Scientist: Which surface does the binder cover? The target is a GntR-family transcriptional regulator from Haliscomenobacter, and the binder is a nanobody.

Target: MNWNDHKAIYLQIVDRIIDEVLMEQVKAGDRALSVRELAAQVQVNPNTVVRSYGLLEREGILYNQRGLGFYIAENALEKARSLKRKTFIEETLPEVFKTMNLLQISLQDLHSFHLQFQNINS

Starting nanobody: QVQLQESGGGLVQPGGSLTLSCAASGYTYYLDIMGWFRQAPGKENEGVAAIGIFNGRTTYADSVKGRFTISRDNAKDTVYLRMNSLKPEDTAIYYCASKRRTILSGKATDYWGQGTQVTVSS

Here is the predicted structure of the unmutated complex.
């Protein structure tokens, strides 16, 4: 995995798992890898994964089934979407708008860029 | 969710050179590996070259070692295959392929381009 030096590793694992849920690469009721399995796959200390899974459980994206491990929660997609949407609107967009003002990029310009992005990425 | 677009194919004389490009578009975050496969008429699909998106580690088929070079431009989500000293047996449809690994499940999804024809003839 390509880690960002400016963000805690356990939060980067959380971000990726939220993205995987949003991309529907996993579905409600699916079994998640164990803490040890995920830690081995992404080459981190298992305690880092424990922190990540704890946060995801608190946010309603994973749940622990005693004796069986972690699973994707019933409303994981809804929860992931709500959390990611909140972060995007409250943190990401303000930085984008600041940069647009600095570079004199209008909303009309942004609309054009978005259409180009959709044509390339759809 | 990921589309791969090849370009750069064509007709070339033995001993000549071509460079293939593969641009990834869509949700390209967390792509793990990108590479090239080829299929000559009447033959099975053959791996040609691959590059790890994270570590830049490259692998090559024995038949192309020393003649082909794979490289990447992560800013453009693009990989290149520079093919030198081309031989008639390199004639094939060249397919770009990529893999995204889902860390929560450990499963991988493969993506394929439509292919580009390379013809090496005297």
């Amino acid at each position: 995995m390509n880690w960002n030096d400016h963000k805690a590793i356990y939060l980067q694992i959380v971000d990726r798992i939220i993205d995987e849920v949003l991309m529907e690469q996993v579905k409600a009721g699916d079994r998640a890898l164990s803490v040890r399995e995920l830690a081995a796959q992404v080459q981190v200390n298992p305690n880092t994964v424990v922190r990540s899974y704890g946060l995801l459980e608190r946010e309603g994206i994973l749940y622990n089934q005693r004796g069986l491990g972690f699973y994707i929660a019933e409303n994981a997609l809804e929860k992931a979407r709500s959390l990611k949407r909140k972060t995007f609107i409250e943190e990401t967009l303000p930085e984008v708008f600041k940069t647009m003002n600095l570079l004199q990029i209008s909303l009309q310009d942004l609309h054009s860029f978005h259409l180009q992005f959709q044509n390339i990425n759809s | 969710q990921v589309q791969l677009q090849e370009s750069g194919g064509g007709l070339v004389q033995p001993g000549g050179s071509l460079t293939l490009s593969c641009a990834a578009s869509g949700y390209t975050y967390y792509l793990d590996i990108m590479g090239w496969f080829r299929q000559a008429p009447g033959k099975e699909n053959e791996g040609v070259a691959a590059i790890g998106i994270f570590n830049g580690r490259t692998t090559y088929a024995d038949s192309v070692k020393g003649r082909f070079t794979i490289s990447r431009d992560n800013a453009k989500d693009t990989v290149y295959l520079r093919m030198n000293s081309l031989k008639p047996e390199d004639t094939a449809i060249y397919y770009c392929a990529s893999k995204r690994r889902t860390i929560l499940s450990g499963k991988a999804t493969d993506y394929w381009g439509q292919g580009t024809q390379v013809t090496v003839s005297s």

Colleague: A largely helical patch with neighboring loops and strands, mixing hydrophobic and polar side chains. All structures and outcomes here are computed, with no binding measurements behind them. Numbering runs sequentially along each chain, without an antibody scheme.

Scientist: The first candidate edits binder phenylalanine 54 to tyrosine, leucine 104 to asparagine and glycine 106 to leucine. What do the originals touch?

Colleague: Phe54 rests on target Met1 and Asn2, and Gly106 grazes target Leu33 and Gln41. Leu104, in CDR3, sits among target Ile17, Val26, Ala32, Tyr53, Leu62 and Ile72, its backbone hydrogen-bonding to Glu20 and Leu33. The candidate ranks far worse, with no reliable pose. A polar amide probably suits that greasy pocket poorly, though the other edits may contribute.

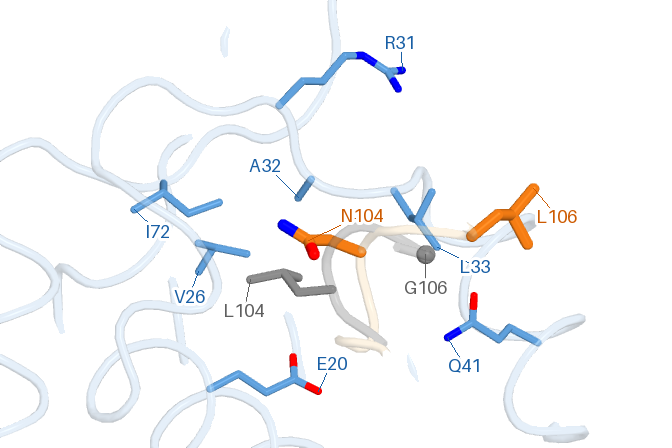
Leucine 104 to asparagine and glycine 106 to leucine, overlaid on the baseline pose near target Glu20, Leu33 and Ile72, with old side chains gray, new ones orange and target residues blue. Throughout, dashed lines are the polar contacts of just the one model drawn; the discussion ignores those that don't recur across predictions.

Scientist: What about tyrosine 30 to phenylalanine alone?

Colleague: This CDR1 tyrosine lies against target Arg16 and Asp19 and hydrogen-bonds to Asp19. The edit is predicted to be damaging, leaving the binder's placement uncertain. Only the hydroxyl is removed, so its bond to the carboxylate likely matters.

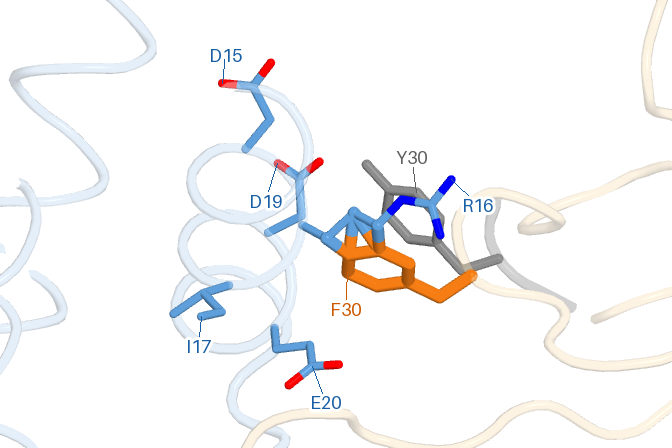
Tyrosine 30 to phenylalanine, near target Arg16 and Asp19.

Scientist: And tyrosine 30 to phenylalanine with glycine 26 to isoleucine and serine 105 to alanine?

Colleague: Besides Tyr30's contacts, Gly26's backbone bonds to target Asn121, and Ser105 brushes target Val26 and Leu33. This ranks worse, again without a dependable pose. The missing hydroxyl could be explanation enough.

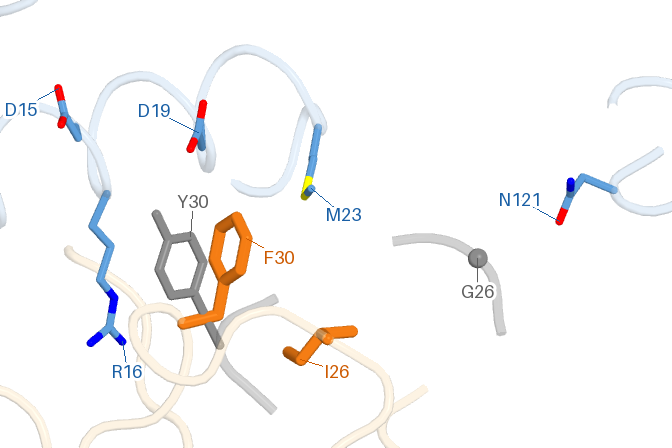
Tyrosine 30 to phenylalanine and glycine 26 to isoleucine, near target Asp19 and Asn121.

Scientist: How about tyrosine 27 to histidine, tyrosine 30 to tryptophan and serine 105 to histidine?

Colleague: Tyr27 leans on target Met23, Tyr30 holds target Asp19, and Ser105 makes only glancing contact. Binding is predicted to be much weaker, and no convincing pose emerges. Tryptophan also lacks the hydroxyl, but the histidines could share the blame.

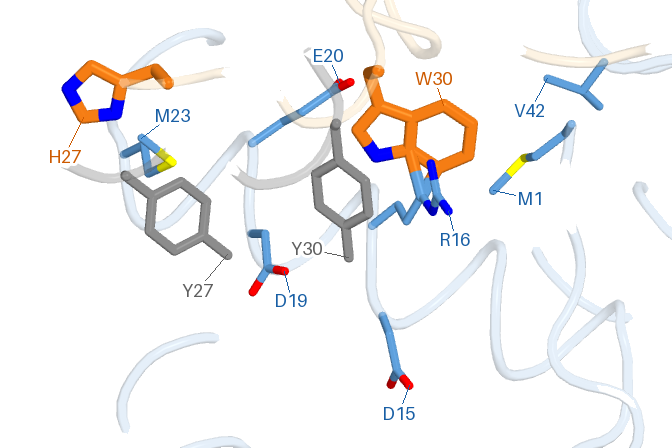
Tyrosine 30 to tryptophan and tyrosine 27 to histidine, near target Asp19 and Met23.

Scientist: What of arginine 100 to methionine, arginine 101 to glutamine and serine 105 to threonine?

Colleague: Arg100 touches target Met23. Arg101 touches target Gln41, its backbone bonding to Arg16, while Ser105 skims target Val26. The set is predicted to be advantageous and becomes the baseline. Met100 spreads across target Glu20, Met23 and Gln25, Gln101 keeps the backbone bond, and Thr105 settles against target Val26. Binder Thr109 gains a hydrogen bond to target Gln25 as Thr102 loses one. Better nonpolar packing may help, as may less positive charge near target Arg16.

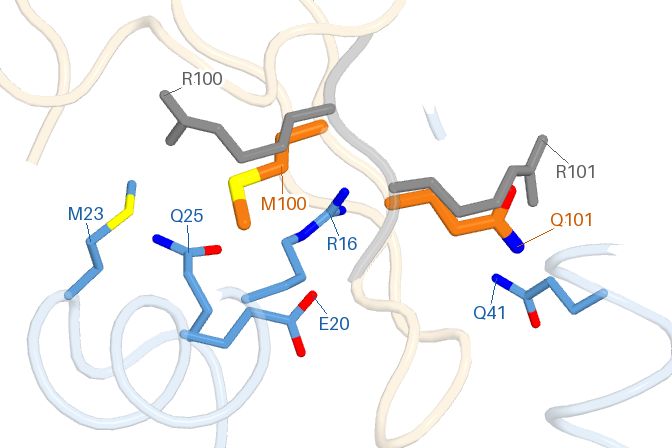
Arginine 100 to methionine and arginine 101 to glutamine, near target Arg16, Met23 and Gln25.

Scientist: Suppose we edit glutamine 101 to leucine, threonine 102 to serine and isoleucine 103 to leucine?

Colleague: Gln101's backbone holds target Arg16. Thr102 contacts target Glu20, Gln25 and Val26, and Ile103 nestles against target Met1, Arg16, Ile17 and Val42. The candidate ranks worse. Their backbone bonds survive, and Ser102 trades packing for a hydrogen bond to Glu20. Leu103 exchanges target Met1 and Ile17 for Leu38, so isoleucine's branching may fit better, though no edit is isolated.

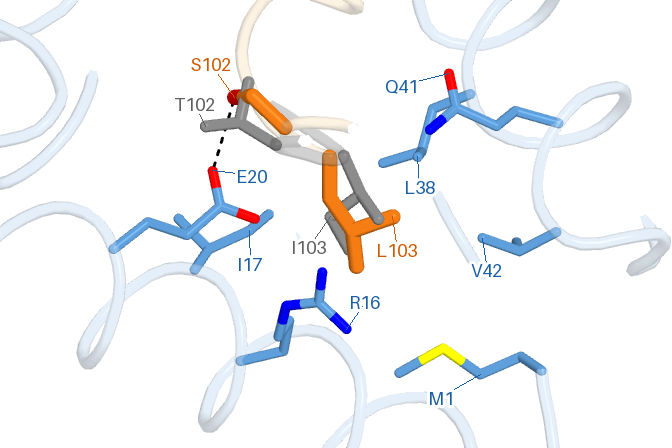
Isoleucine 103 to leucine and threonine 102 to serine, near target Ile17, Glu20 and Leu38.

Scientist: And phenylalanine 54 to tyrosine, methionine 100 to phenylalanine and threonine 105 to serine?

Colleague: The current residues touch target Asn2, the Glu20, Met23 and Gln25 patch, and Val26, respectively. This one is predicted to bind more weakly. Both new rings keep those partners, but Ser105 only skims Val26, and binder Thr109 stops packing against target Gln25. Losing threonine's methyl is a plausible cost.

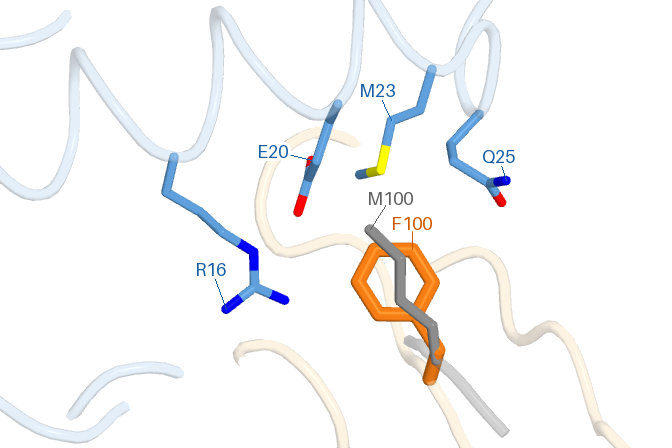
Methionine 100 to phenylalanine, near target Glu20, Met23 and Gln25.

Scientist: What happens with tyrosine 27 to proline, isoleucine 103 to serine and threonine 105 to isoleucine?

Colleague: Tyr27 covers target Met23, Ile103 sits by target Ile17 and Val42, and Thr105 meets target Val26. The combination is predicted to be very damaging, with no trustworthy pose. Serine probably leaves a hydrophobic space unfilled, and proline may distort CDR1.

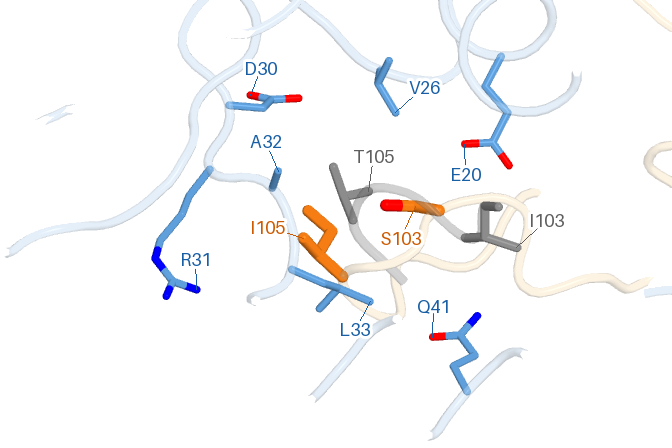
Isoleucine 103 to serine and threonine 105 to isoleucine, overlaid on the baseline pose near target Glu20, Val26 and Gln41.

Scientist: How does leucine 104 to tyrosine fare?

Colleague: Leu104 occupies the pocket lined by target Ile17, Ala32 and Ile72. The edit ranks far worse, and the pose becomes unreliable. Considering asparagine too, the pocket seems to want a nonpolar side chain of about leucine's size.

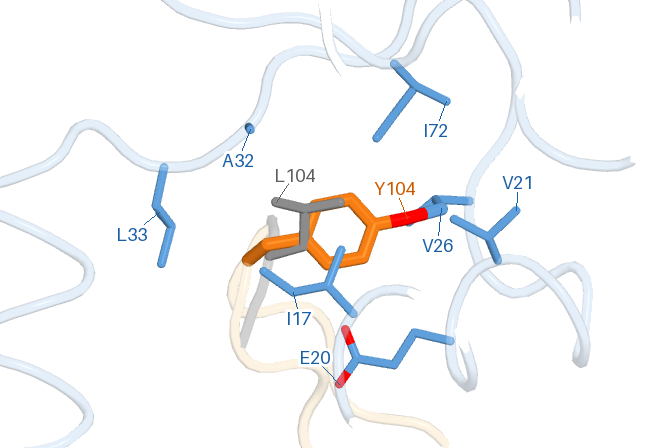
Leucine 104 to tyrosine, near target Ile17, Ala32 and Ile72.

Scientist: And tyrosine 29 to aspartate?

Colleague: Tyr29, in CDR1, has no persistent contact with the target. The candidate is predicted to bind more tightly and is the new baseline. Asp29 makes no lasting contact either, and binder Thr109 loses its packing on target Gln25, so the contacts do not explain the gain.

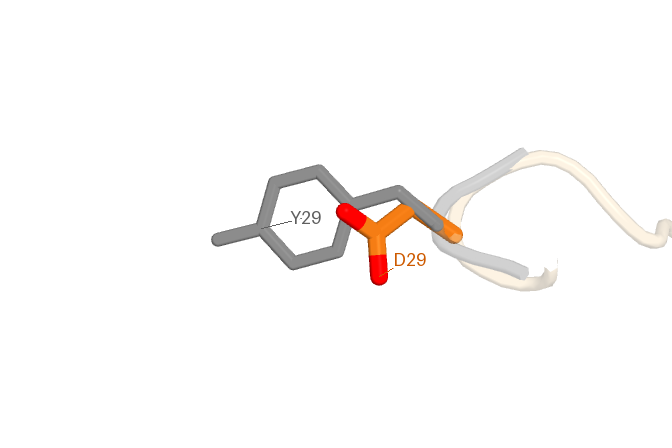
Tyrosine 29 to aspartate, with no target residue close enough to draw.

Scientist: What about tyrosine 27 to valine, methionine 100 to isoleucine and tyrosine 111 to methionine?

Colleague: Tyr27 and Met100 both touch target Met23. Met100 also meets target Gln25, to which Tyr111 hydrogen-bonds. This ranks worse. Val27 still reaches Met23, but Ile100 hardly reaches Gln25, and the bonds from binder positions 109 and 111 disappear. Thinner coverage of that patch may be responsible.

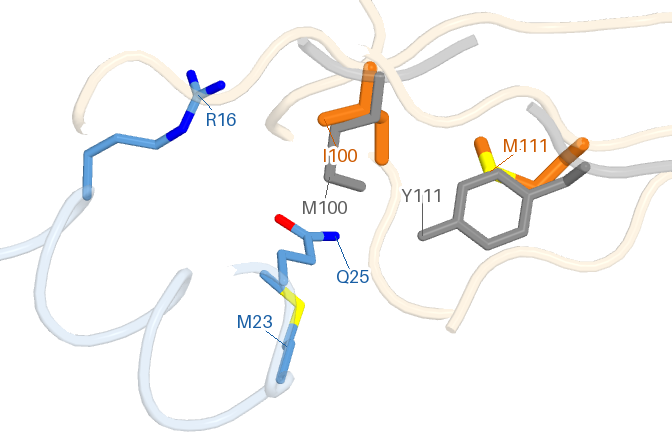
Methionine 100 to isoleucine and tyrosine 111 to methionine, near target Met23 and Gln25.

Scientist: And isoleucine 33 to alanine, glycine 52 to methionine and threonine 102 to serine?

Colleague: Ile33 and Gly52 have no steady target partners, while Thr102 lies against target Glu20, Gln25 and Val26. The candidate ranks better and becomes the baseline. Ala33 and Met52 stay off the interface, and Ser102 hydrogen-bonds to Glu20. Binder Gln1 now touches target Met23, and Met100's backbone bonds to Gln25, while Thr109 and Tyr111 release it. Serine's bond may help, but it also appears in a candidate that ranks worse, so credit belongs to the set.

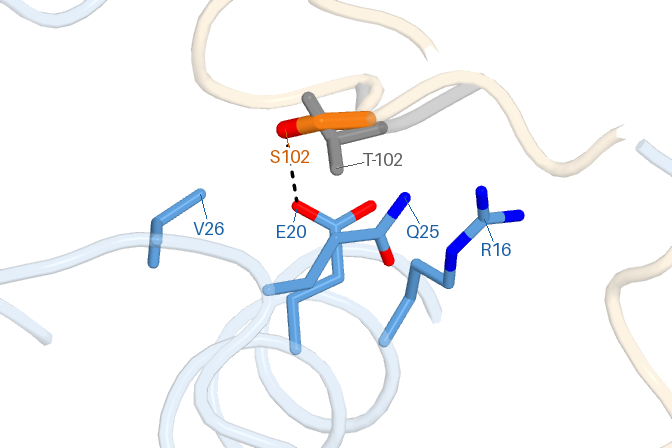
Threonine 102 to serine, near target Glu20, Gln25 and Val26.

Scientist: What follows from tyrosine 30 to alanine, serine 102 to glycine and threonine 105 to serine?

Colleague: Tyr30 bonds to target Asp19, Ser102 to target Glu20, and Thr105 rests on target Val26. Much weaker binding is predicted. Ala30 retains only target Arg16, Gly102 loses the Glu20 bond, Ser105 makes faint contact, and binder Met100 lets go of target Gln25. Removing the hydroxyls that engage the target's acids is probably costly.

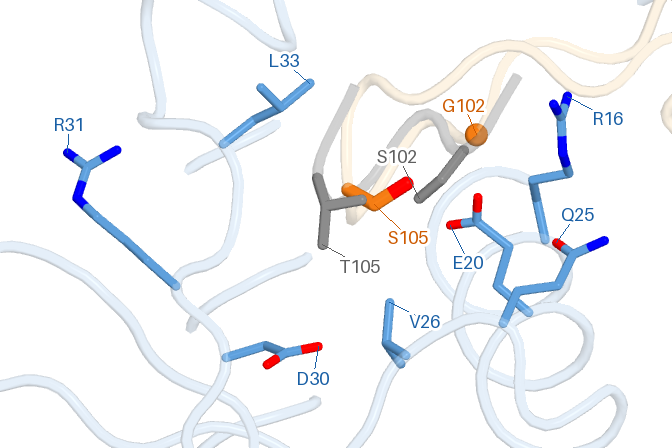
Serine 102 to glycine and threonine 105 to serine, near target Glu20 and Val26.

Scientist: How about glycine 26 to histidine, threonine 105 to methionine and glycine 106 to serine?

Colleague: Gly26 grazes target Asn121, Thr105 touches target Val26, and Gly106 brushes target Leu33 and Gln41. The result ranks far worse. Met105 additionally reaches target Asp30, but His26 finds no stable partner, binder Gln1 leaves target Met23, and Leu104 trades target Leu62 for Val26. Added bulk may shift CDR3, or the loops may need glycine's flexibility.

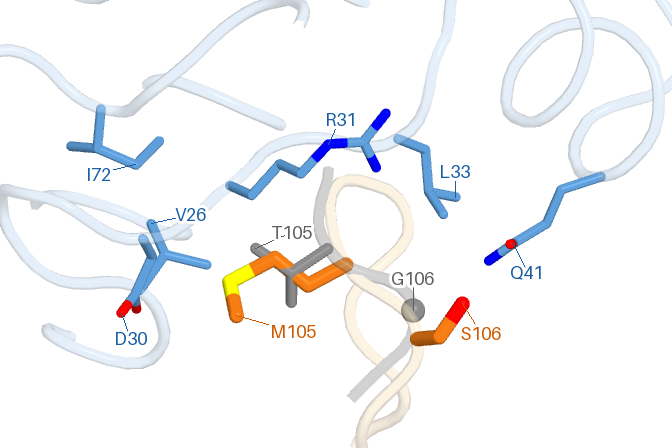
Threonine 105 to methionine and glycine 106 to serine, near target Val26, Asp30 and Leu33.

Scientist: And phenylalanine 54 to isoleucine?

Colleague: Phe54, in CDR2, lies against target Asn2. The edit is predicted to be tolerated, ranking about the same, so the baseline stays. Ile54 scarcely reaches Asn2, suggesting that this contact contributes little.

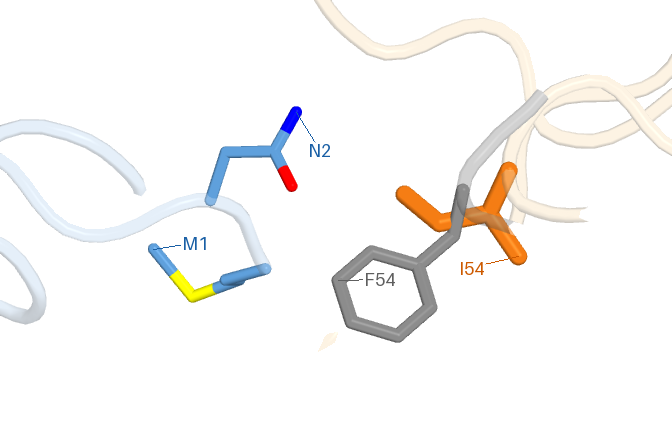
Phenylalanine 54 to isoleucine, near target Met1 and Asn2.

Scientist: Which design is best overall?

Colleague: The one carrying Asp29, Ala33, Met52, Met100, Gln101, Ser102 and Thr105. It ranks far better than the start, with moderate confidence in its predicted interface.

Final nanobody: QVQLQESGGGLVQPGGSLTLSCAASGYTDYLDAMGWFRQAPGKENEGVAAIMIFNGRTTYADSVKGRFTISRDNAKDTVYLRMNSLKPEDTAIYYCASKMQSILTGKATDYWGQGTQVTVSS

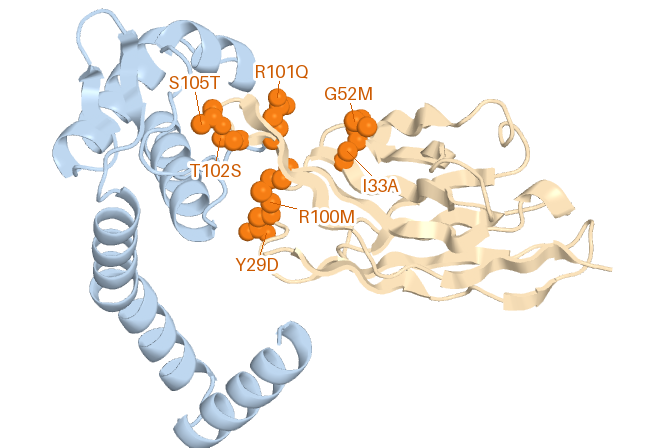
The final complex, with the target pale blue, the binder pale orange and side chains that differ from the start as orange spheres.

Scientist: So what does this target want from a binder?

Colleague: The predictions favor a CDR3 held by backbone hydrogen bonds, with Leu104 in the target's hydrophobic pocket and Ile103 against target Ile17 and Val42. They also favor CDR1's Tyr30, whose hydroxyl can engage target Asp19. Less certainly, since these arrive with other edits, they favor flexible Met100 over target Met23 and Gln25, neutral Gln101, Ser102 bonding to target Glu20, and Thr105 against target Val26. Binder position 54 has some latitude. Avoid polar or oversized side chains at 104 and losing the hydroxyl at 30, and be wary of shrinking 103 or replacing the glycines at 26 and 106.